# Fitting a minibinder to a Sneathiella nuclease

The site on this Sneathiella nuclease poses a problem of mixed chemistry. Its strands and loops put prolines, aromatic rings and small aliphatic groups among polar and charged side chains, so a binder has to cover nonpolar surface without leaving buried polar groups unpaired.

Target sequence: MISPMFGRYLLISLIFLLSLSESPTARAGDAAMIELEILGDPGVGFAGDCRLTTGKLPEKRYRINGTAPAKYWLPGDAARCSFAKNAGSMGRLVARLTRRGVIEVEQTSPPPFRWLTLSSTGPWGDAQGLASAARPLWQ

Starting sequence of the 71-residue minibinder: MEIEFKISKKEFDKLVEELAKEFSEDEYFQIQTVKEKGGKTSQKVEGLLKKDKKYLILEYLDNKVKIKIIK

Structure prediction before any mutation:
């Protein structure tokens, strides 16, 4: 049997632990964030946009231009991104959507493809990518 | 005509890159990747071949590729 002092501090420690337990569940999920990585041959230029939705809120469109490699943090539950390689760029472009550290989908657009799209319908939903020579139709 | 055989993901990716050179650059040439919730990733590659104008479809799932030729 441990000393009488242990009994008092054990009760205080349990209260403290319970307080910590009640807090953690509410914090991490408030920001719905999707990680978009653009990879492929270094220096491959691209232009496009991502359309983000959160619940029933109106879709927001973000223009995204750059050169590989690049990384973007996109606020939303669902995303639909479409990219084209810059004129005269014939390198490999790769795009990857990651949510909470888990890769949902990765799509490569090798030469001679020009277009690359990605979509995710939400956490635990469907995700897909498309690479094409012609401009893709909306989903 | 349809054939199916086992192939690793790395081997399939190489096959797709080589085939990309053989497809027409018309509107029907595409590579699609689909991941269903909690589930498996599949790929579909389809397009019109330059040489003989046949339409080729490759479907990849579970380390197996199914190849279909139409027309």
């Amino acid at each position: 049997m441990i000393s009488p002092m242990f009994g008092r501090y054990l009760l205080i420690s349990l209260i403290f632990l319970l307080s910590l337990s009640e807090s953690p569940t509410a914090r991490a999920g408030d920001a719905a964030m999707i990680e978009l990585e653009i990879l492929g041959d270094p220096g491959v230029g691209f232009a496009g946009d991502c359309r983000l939705t959160t619940g029933k809120l109106p879709e927001k469109r973000y223009r995204i231009n750059g050169t590989a490699p690049a990384k973007y943090w996109l606020p939303g539950d669902a995303a639909r991104c479409s990219f084209a390689k810059n004129a005269g760029s014939m390198g490999r472009l790769v795009a990857r959507l990651t949510r909470r550290g888990v890769i949902e989908v990765e799509q490569t657009s090798p030469p001679p493809f020009r277009w690359l799209t990605l979509s995710s319908t939400g956490p635990w939903g469907d995700a897909q990518g498309l690479a094409s020579a012609a401009r893709p139709l909306w989903q | 005509m349809e054939i199916e055989f086992k192939i690793s993901k790395k081997e399939f990716d190489k096959l797709v890159e080589e085939l990309a050179k053989e497809f027409s650059e018309d509107e029907y040439f595409q590579i699609q990747t689909v991941k269903e919730k909690g589930g498996k990733t599949s790929q579909k590659v389809e397009g019109l071949l330059k040489k003989d104008k046949k339409y080729l479809i490759l479907e990849y799932l579970d380390n197996k590729v199914k190849i279909k030729i139409i027309k």

Every structure and effect described here is the output of a prediction, and no binding was measured. A script chooses the substitutions, and each variant is built on, and compared with, the best design so far. At the outset, the model cannot place the binder on the target with confidence.

## E17Q/K35I

E17Q/K35I is a poorer predicted binder than the starting design. It removes a negative charge from the binder's first helix and a positive one from its second strand. Neither design has a reliable placement, so contacts cannot explain the difference.

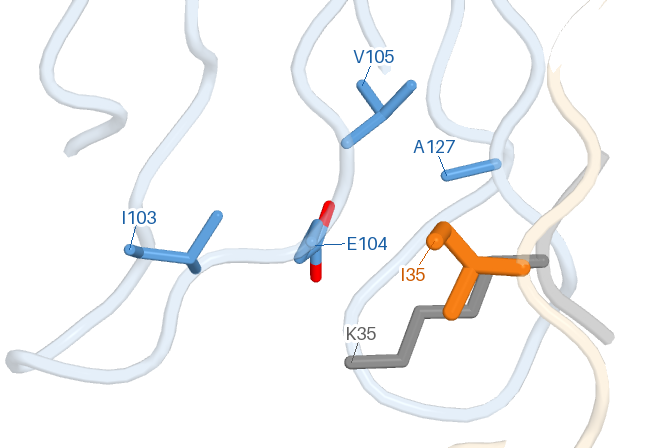
Binder substitution K35I with target I103, E104, V105 and A127; in the close-ups the old side chain is gray, the new one orange and target residues blue. Only one of the repeated predictions is pictured each time, with dashes for its possible hydrogen bonds; the text goes by what most predictions agree on, which may be fewer bonds.

## F29K/E36Q

With F29K/E36Q, the prediction is essentially unchanged. The second strand trades a ring for a charge and the following loop loses an acid, but the binder's position remains uncertain. The starting design is retained.

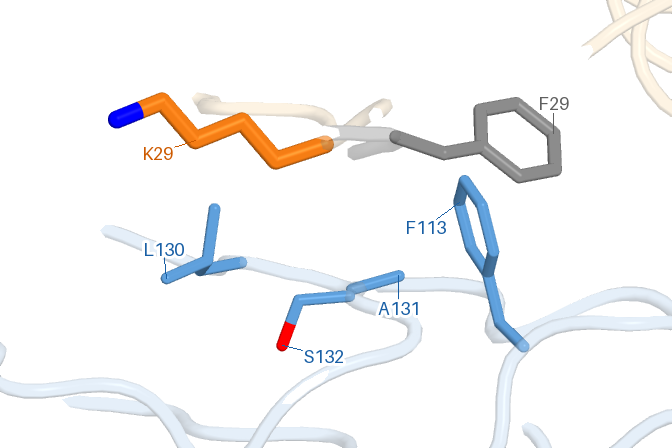
F29K with target F113, L130, A131 and S132, the old binder laid onto the new pose.

## K35A/K37Y

The predicted effect of K35A/K37Y is positive, and the binder now has a defined position. Its A35, in the second strand, sits against target V105 and makes a backbone-to-backbone hydrogen bond with target A127. In the loop beyond, Y37 rests on target W124 and G125, and its backbone hydrogen-bonds to D126.

A methyl group plausibly lets the two backbones approach, while a ring offers broad contact with tryptophan and glycine. The substitutions share the credit, and both are carried forward.

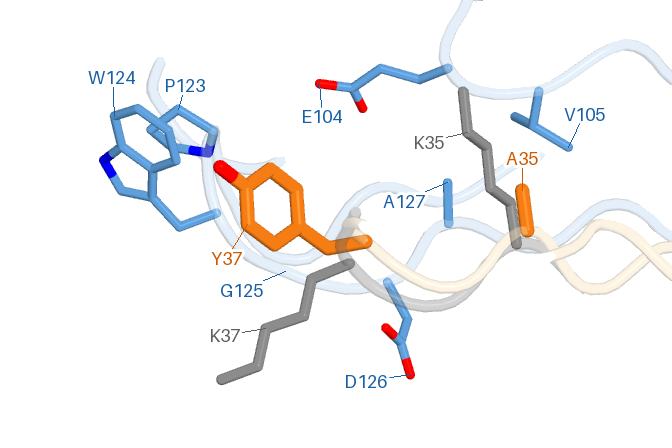
K35A and K37Y with target E104, V105, P123, W124, G125, D126 and A127.

## F23Y/E36P

The modelled interface improves greatly with F23Y/E36P. Binder loop position 23 has no consistent target contact as either residue. E36 lies against target D126, whereas P36 only grazes it. Elsewhere, binder A20 gains contact with target F113 and binder Q32 hydrogen-bonds to target Q128, which binder V34 no longer rests against.

Removing an acid beside an aspartate may relieve repulsion, and proline may stiffen the loop, though a contribution from Y23 cannot be excluded. This becomes the best design so far.

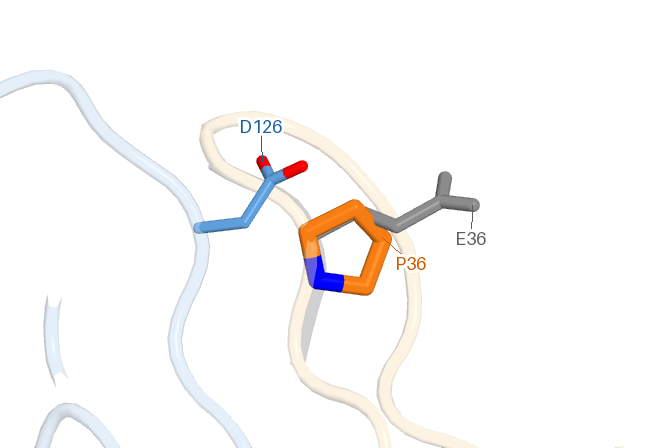
E36P with target D126.

## K21Q/F29M

K21Q/F29M makes no appreciable difference to the prediction. In the helix, K21 brushes target P111 and P112, while Q21 hydrogen-bonds to the P111 backbone. M29 keeps the phenylalanine's contact with target F113 and adds a backbone hydrogen bond with A133. Extra hydrogen bonds need not bring a net gain, perhaps because they replace bonds to water. The pair is not kept.

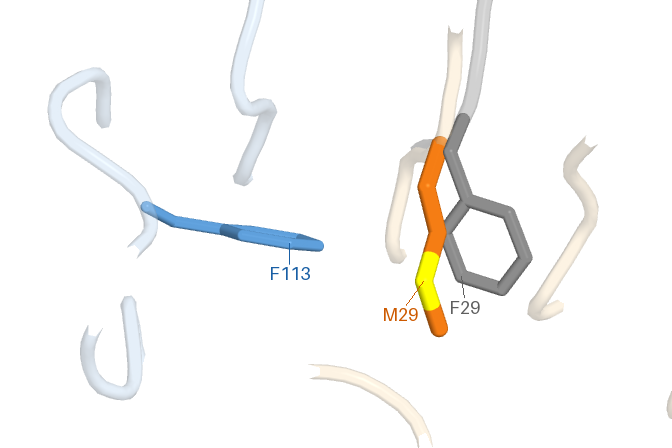
F29M with target F113.

## E17T/Y37V

E17T/Y37V is a much poorer predicted binder. Binder E17 forms a salt bridge with target R92 and lies against P110; threonine loses the bridge and hardly reaches the proline. V37 retains the tyrosine's contacts with target W124, G125 and D126. The lost charge pair is the visible cost, although valine also offers less surface than a ring.

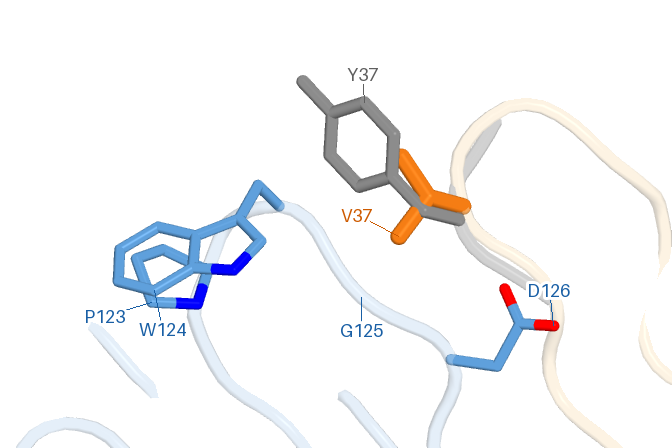
Y37V with target P123, W124, G125 and D126.

## F29K/Y37K

Under F29K/Y37K, the modelled interface deteriorates sharply, and the binder adopts a different pose. K29 gives up target F113 for faint contact with A134 and R135. K37 loses target W124, G125 and the hydrogen bond to D126, which it now just skims. Both rings cover nonpolar surface, which charged, flexible lysines probably do less well.

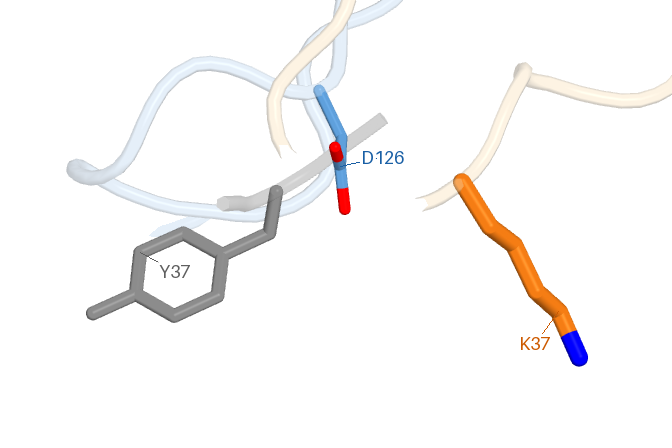
Y37K with target D126, the old binder laid onto the new pose.

## E17G/Y37I

For E17G/Y37I, the predicted effect is negative. Glycine cannot pair with target R92 and makes only marginal contact with P110 and P111; it also tends to destabilize helices. I37 preserves the tyrosine's contacts. The drop is smaller than with E17T/Y37V, perhaps because isoleucine covers more than valine, but position 17 differs too.

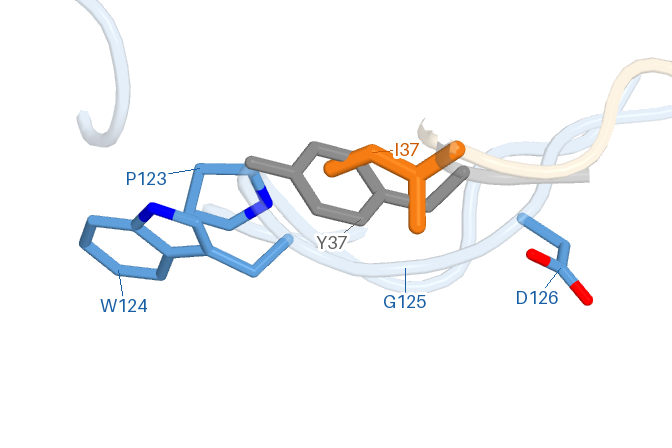
Y37I with target P123, W124, G125 and D126.

## S24A/A35L

S24A/A35L has a large negative predicted effect. Binder loop position 24 rests on target P112 as either serine or alanine. L35 keeps the backbone bond with target A127, but its side chain lies against E104 instead of V105 and A127. This suggests that leucine is too big for the space alanine fills and ends up beside an acid.

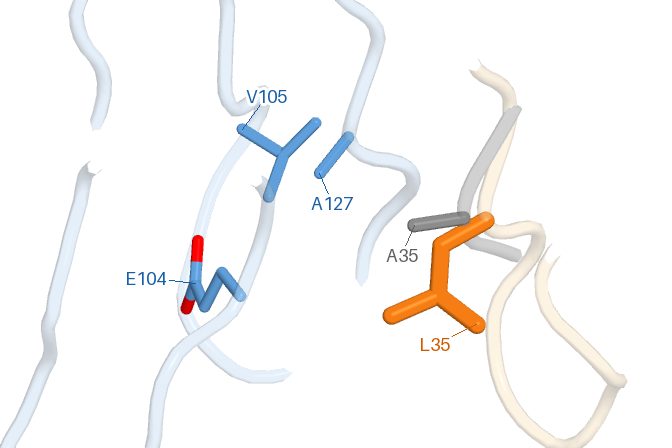
A35L with target E104, V105 and A127.

## P36R/Y37M

The modelled interface deteriorates markedly with P36R/Y37M. R36 gains close contact and a salt bridge with target D126, but M37 keeps only W124, losing G125 and the backbone bond to D126. Binder A35 comes away from target V105 and A127, and binder Q32 touches target Q128 without hydrogen-bonding to it. The new charge pair apparently cannot make up for a less well seated strand and loop.

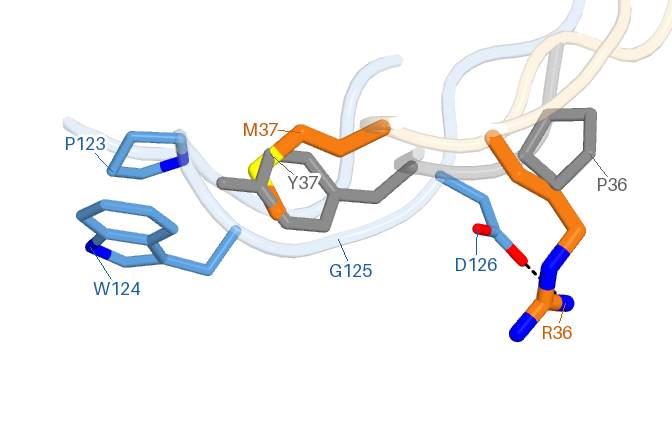
Y37M and P36R with target P123, W124, G125 and D126.

## K21P/Q30Y

K21P/Q30Y gives a poorer predicted binder. P21 presses on target P112, which lysine only brushes, and Y30 in the strand adds target S132 to the glutamine's contact with L130. These gains do not explain the decline. One possibility is that proline, lacking a backbone NH, strains the binder's helix.

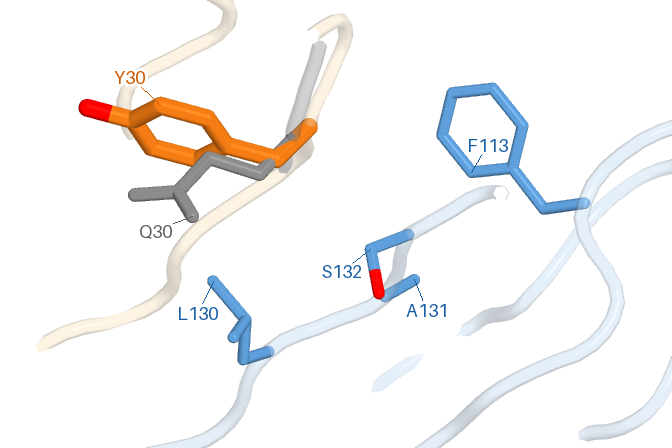
Q30Y with target F113, L130, A131 and S132.

## I31A/A35I

With I31A/A35I, the predicted effect is strongly negative, and the binder can no longer be placed reliably. In the best design so far, I31 lies against target P110 and F113 and bonds backbone to backbone with A131, while A35 fits against V105 and A127. The variant probably underfills the first spot and crowds the second, though either problem could dominate.

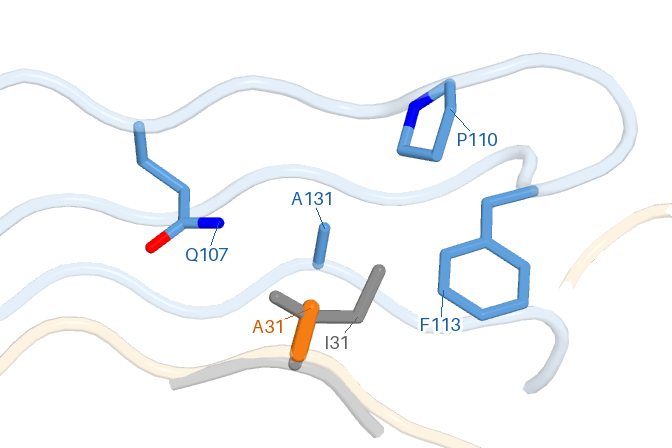
I31A with target Q107, P110, F113 and A131.

## D26A/F29N

D26A/F29N is a far poorer predicted binder, whose position on the target becomes uncertain. Binder loop residue D26 has only a glancing contact with target A133, whereas F29 rests on target F113. A short polar asparagine is an unlikely replacement for that ring, although removing D26 might also alter the loop.

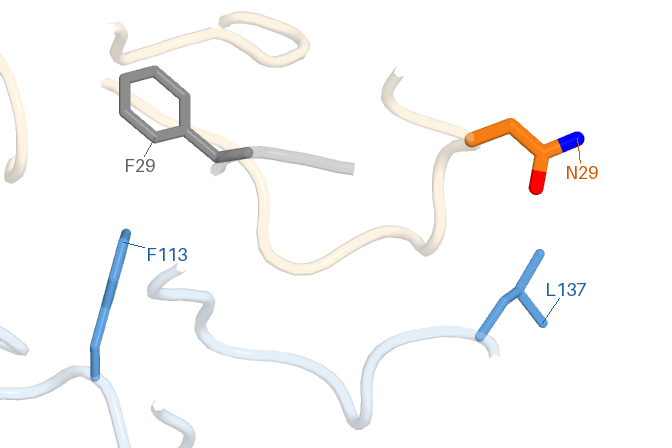
F29N with target F113 and L137, the variant laid onto the earlier design's pose.

## E17I/Q32T

The modelled interface deteriorates with E17I/Q32T. I17 loses the salt bridge to target R92 and most of the contact with P110. T32 gives up the glutamine's hydrogen bond to target Q128 and only skirts Q107, G129 and L130. Binder I31 gains contact with target A131, but that seems too little to offset the loss of long polar side chains that reach their partners.

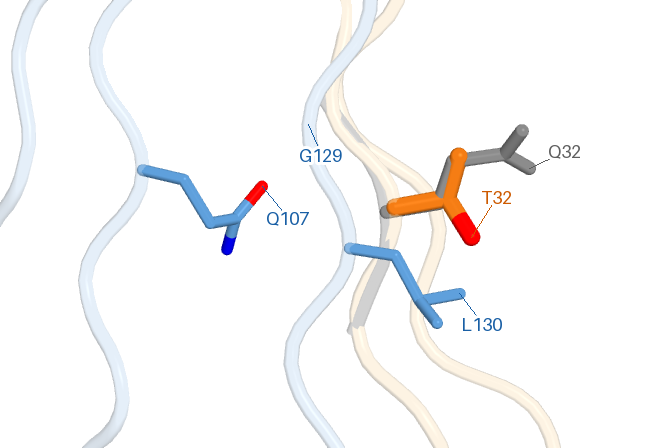
Q32T with target Q107, G129 and L130, the old binder laid onto the new pose.

## I31M/A35K

I31M/A35K makes the binder much poorer in the prediction. Both positions keep their backbone bonds, to target A131 and A127 respectively. However, M31 loses target P110 and F113, and K35 loses its side-chain contact with V105 and A127. Backbone pairing appears insufficient without side chains that fit, and methionine, though hydrophobic, does not reproduce isoleucine's contacts here.

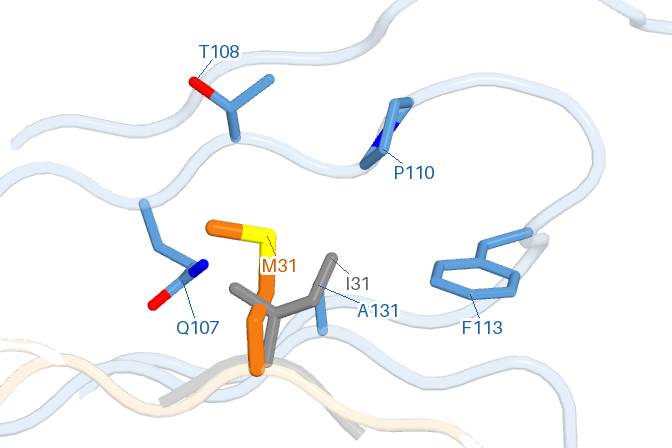
I31M with target Q107, T108, P110, F113 and A131.

## A20E/Y37F

A large negative predicted effect follows from A20E/Y37F, and the pose shifts. In the helix, E20 abandons the alanine's contact with target F113, lies against P110 and takes over the R92 salt bridge from binder E17. Binder Q32 loses its bond to target Q128, and binder A35 leaves target V105.

F37 keeps the tyrosine's contacts. That points toward E20 pulling the binder out of position, without ruling out a role for the missing hydroxyl.

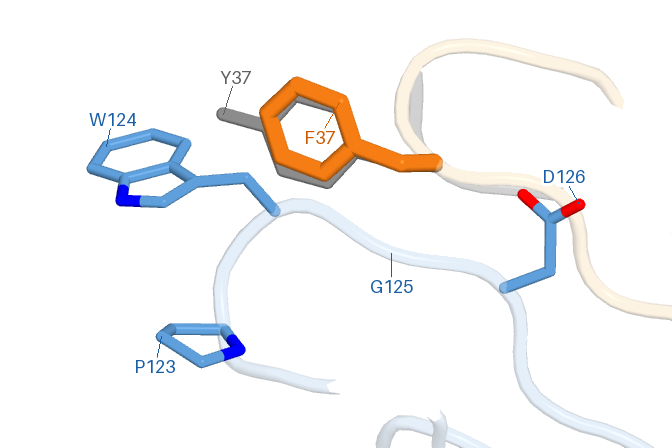
Y37F with target P123, W124, G125 and D126.

## I31W/T33Y

With I31W/T33Y, the modelled interface deteriorates severely and the binder shifts. W31 rests on target L130, losing P110, F113 and the backbone bond with A131. T33, in the same strand, touches target V105, hydrogen-bonds to Q107 through both side chain and backbone, and pairs with the G129 backbone. Y33 loses all of this and merely grazes A127 and Q128.

Binder Q32 also loses its bond to target Q128, and binder A35 its fit against target V105 and A127. The large rings probably wedge the strands apart.

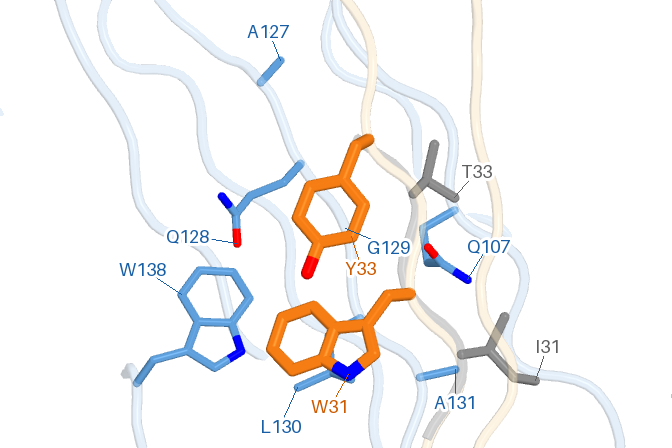
I31W and T33Y with target Q107, A127, Q128, G129, L130, A131 and W138.

## T33I/Y37K

T33I/Y37K is a considerably poorer predicted binder. I33 keeps the backbone bonds and lies against target V105 and Q107, but has no hydroxyl to hydrogen-bond with Q107. K37 keeps target W124 and the bond to D126 while losing G125. The missing hydroxyl and the missing ring may both contribute.

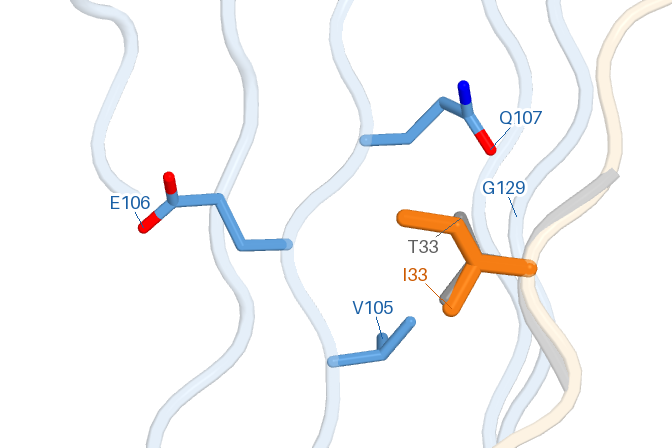
T33I with target V105, E106, Q107 and G129.

## E27D/F29M

The modelled interface improves with E27D/F29M. Loop residue E27 scarcely reaches target A134, whereas D27 forms a backbone-to-backbone hydrogen bond with it. M29 stays against target F113 and adds a backbone bond with A133, so the pairing runs further along the target.

F29M gives no net gain alongside K21Q, which hints that D27 matters, perhaps by favoring a suitable loop shape. Neither substitution is tested alone, and both are kept.

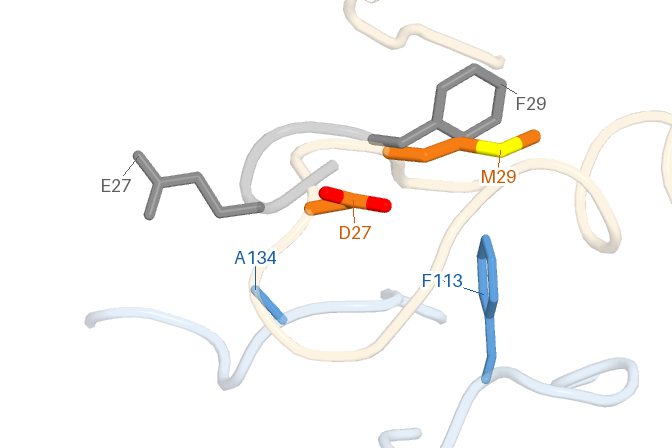
F29M and E27D with target F113 and A134.

## What the predictions favor at this site

The best design overall carries F23Y/E27D/F29M/K35A/E36P/K37Y. It is a far better predicted binder than the starting design, and its interface is modelled with confidence.

Final sequence: MEIEFKISKKEFDKLVEELAKEYSEDDYMQIQTVAPYGGKTSQKVEGLLKKDKKYLILEYLDNKVKIKIIK

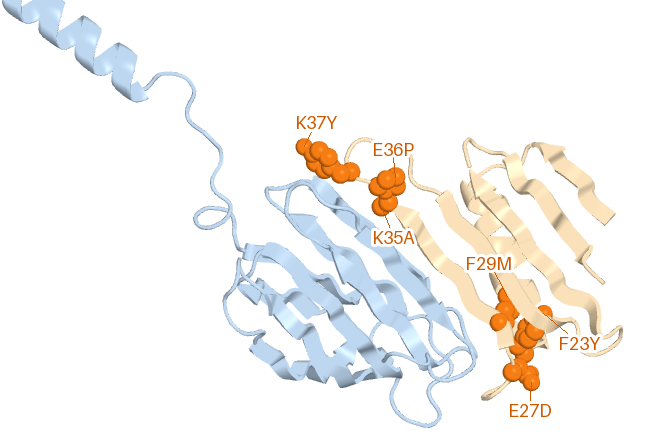
The whole final complex, with the target pale blue, the binder pale orange and side chains that differ from the start as orange spheres.

The predictions favor a binder strand that pairs with the target's backbone, here through binder positions 27, 29, 31, 33 and 35 and target A134, A133, A131, G129 and A127. Since the substitutions come in pairs, the side-chain preferences are inferences. They point to a nonpolar methionine or phenylalanine at 29 against target F113, isoleucine at 31 against P110 and F113, threonine at 33 for Q107, and a small alanine at 35 against V105. Binder Q30 covers target L130 and S132, and binder Q32 reaches target Q128.

In the following loop, the predictions favor proline at 36 beside target D126 and tyrosine at 37 over W124 and G125; in the final model, that tyrosine also hydrogen-bonds to W124. In the helix, they favor glutamate at 17 for target R92 and alanine at 20 against F113.

They disfavor bulk at 33 and 35, a different size or shape at 31, polar or charged residues at 29, loss of the tyrosine at 37, and a competing acid at 20. An added salt bridge or extra contact is not expected to help if it comes at the cost of the strand's close fit.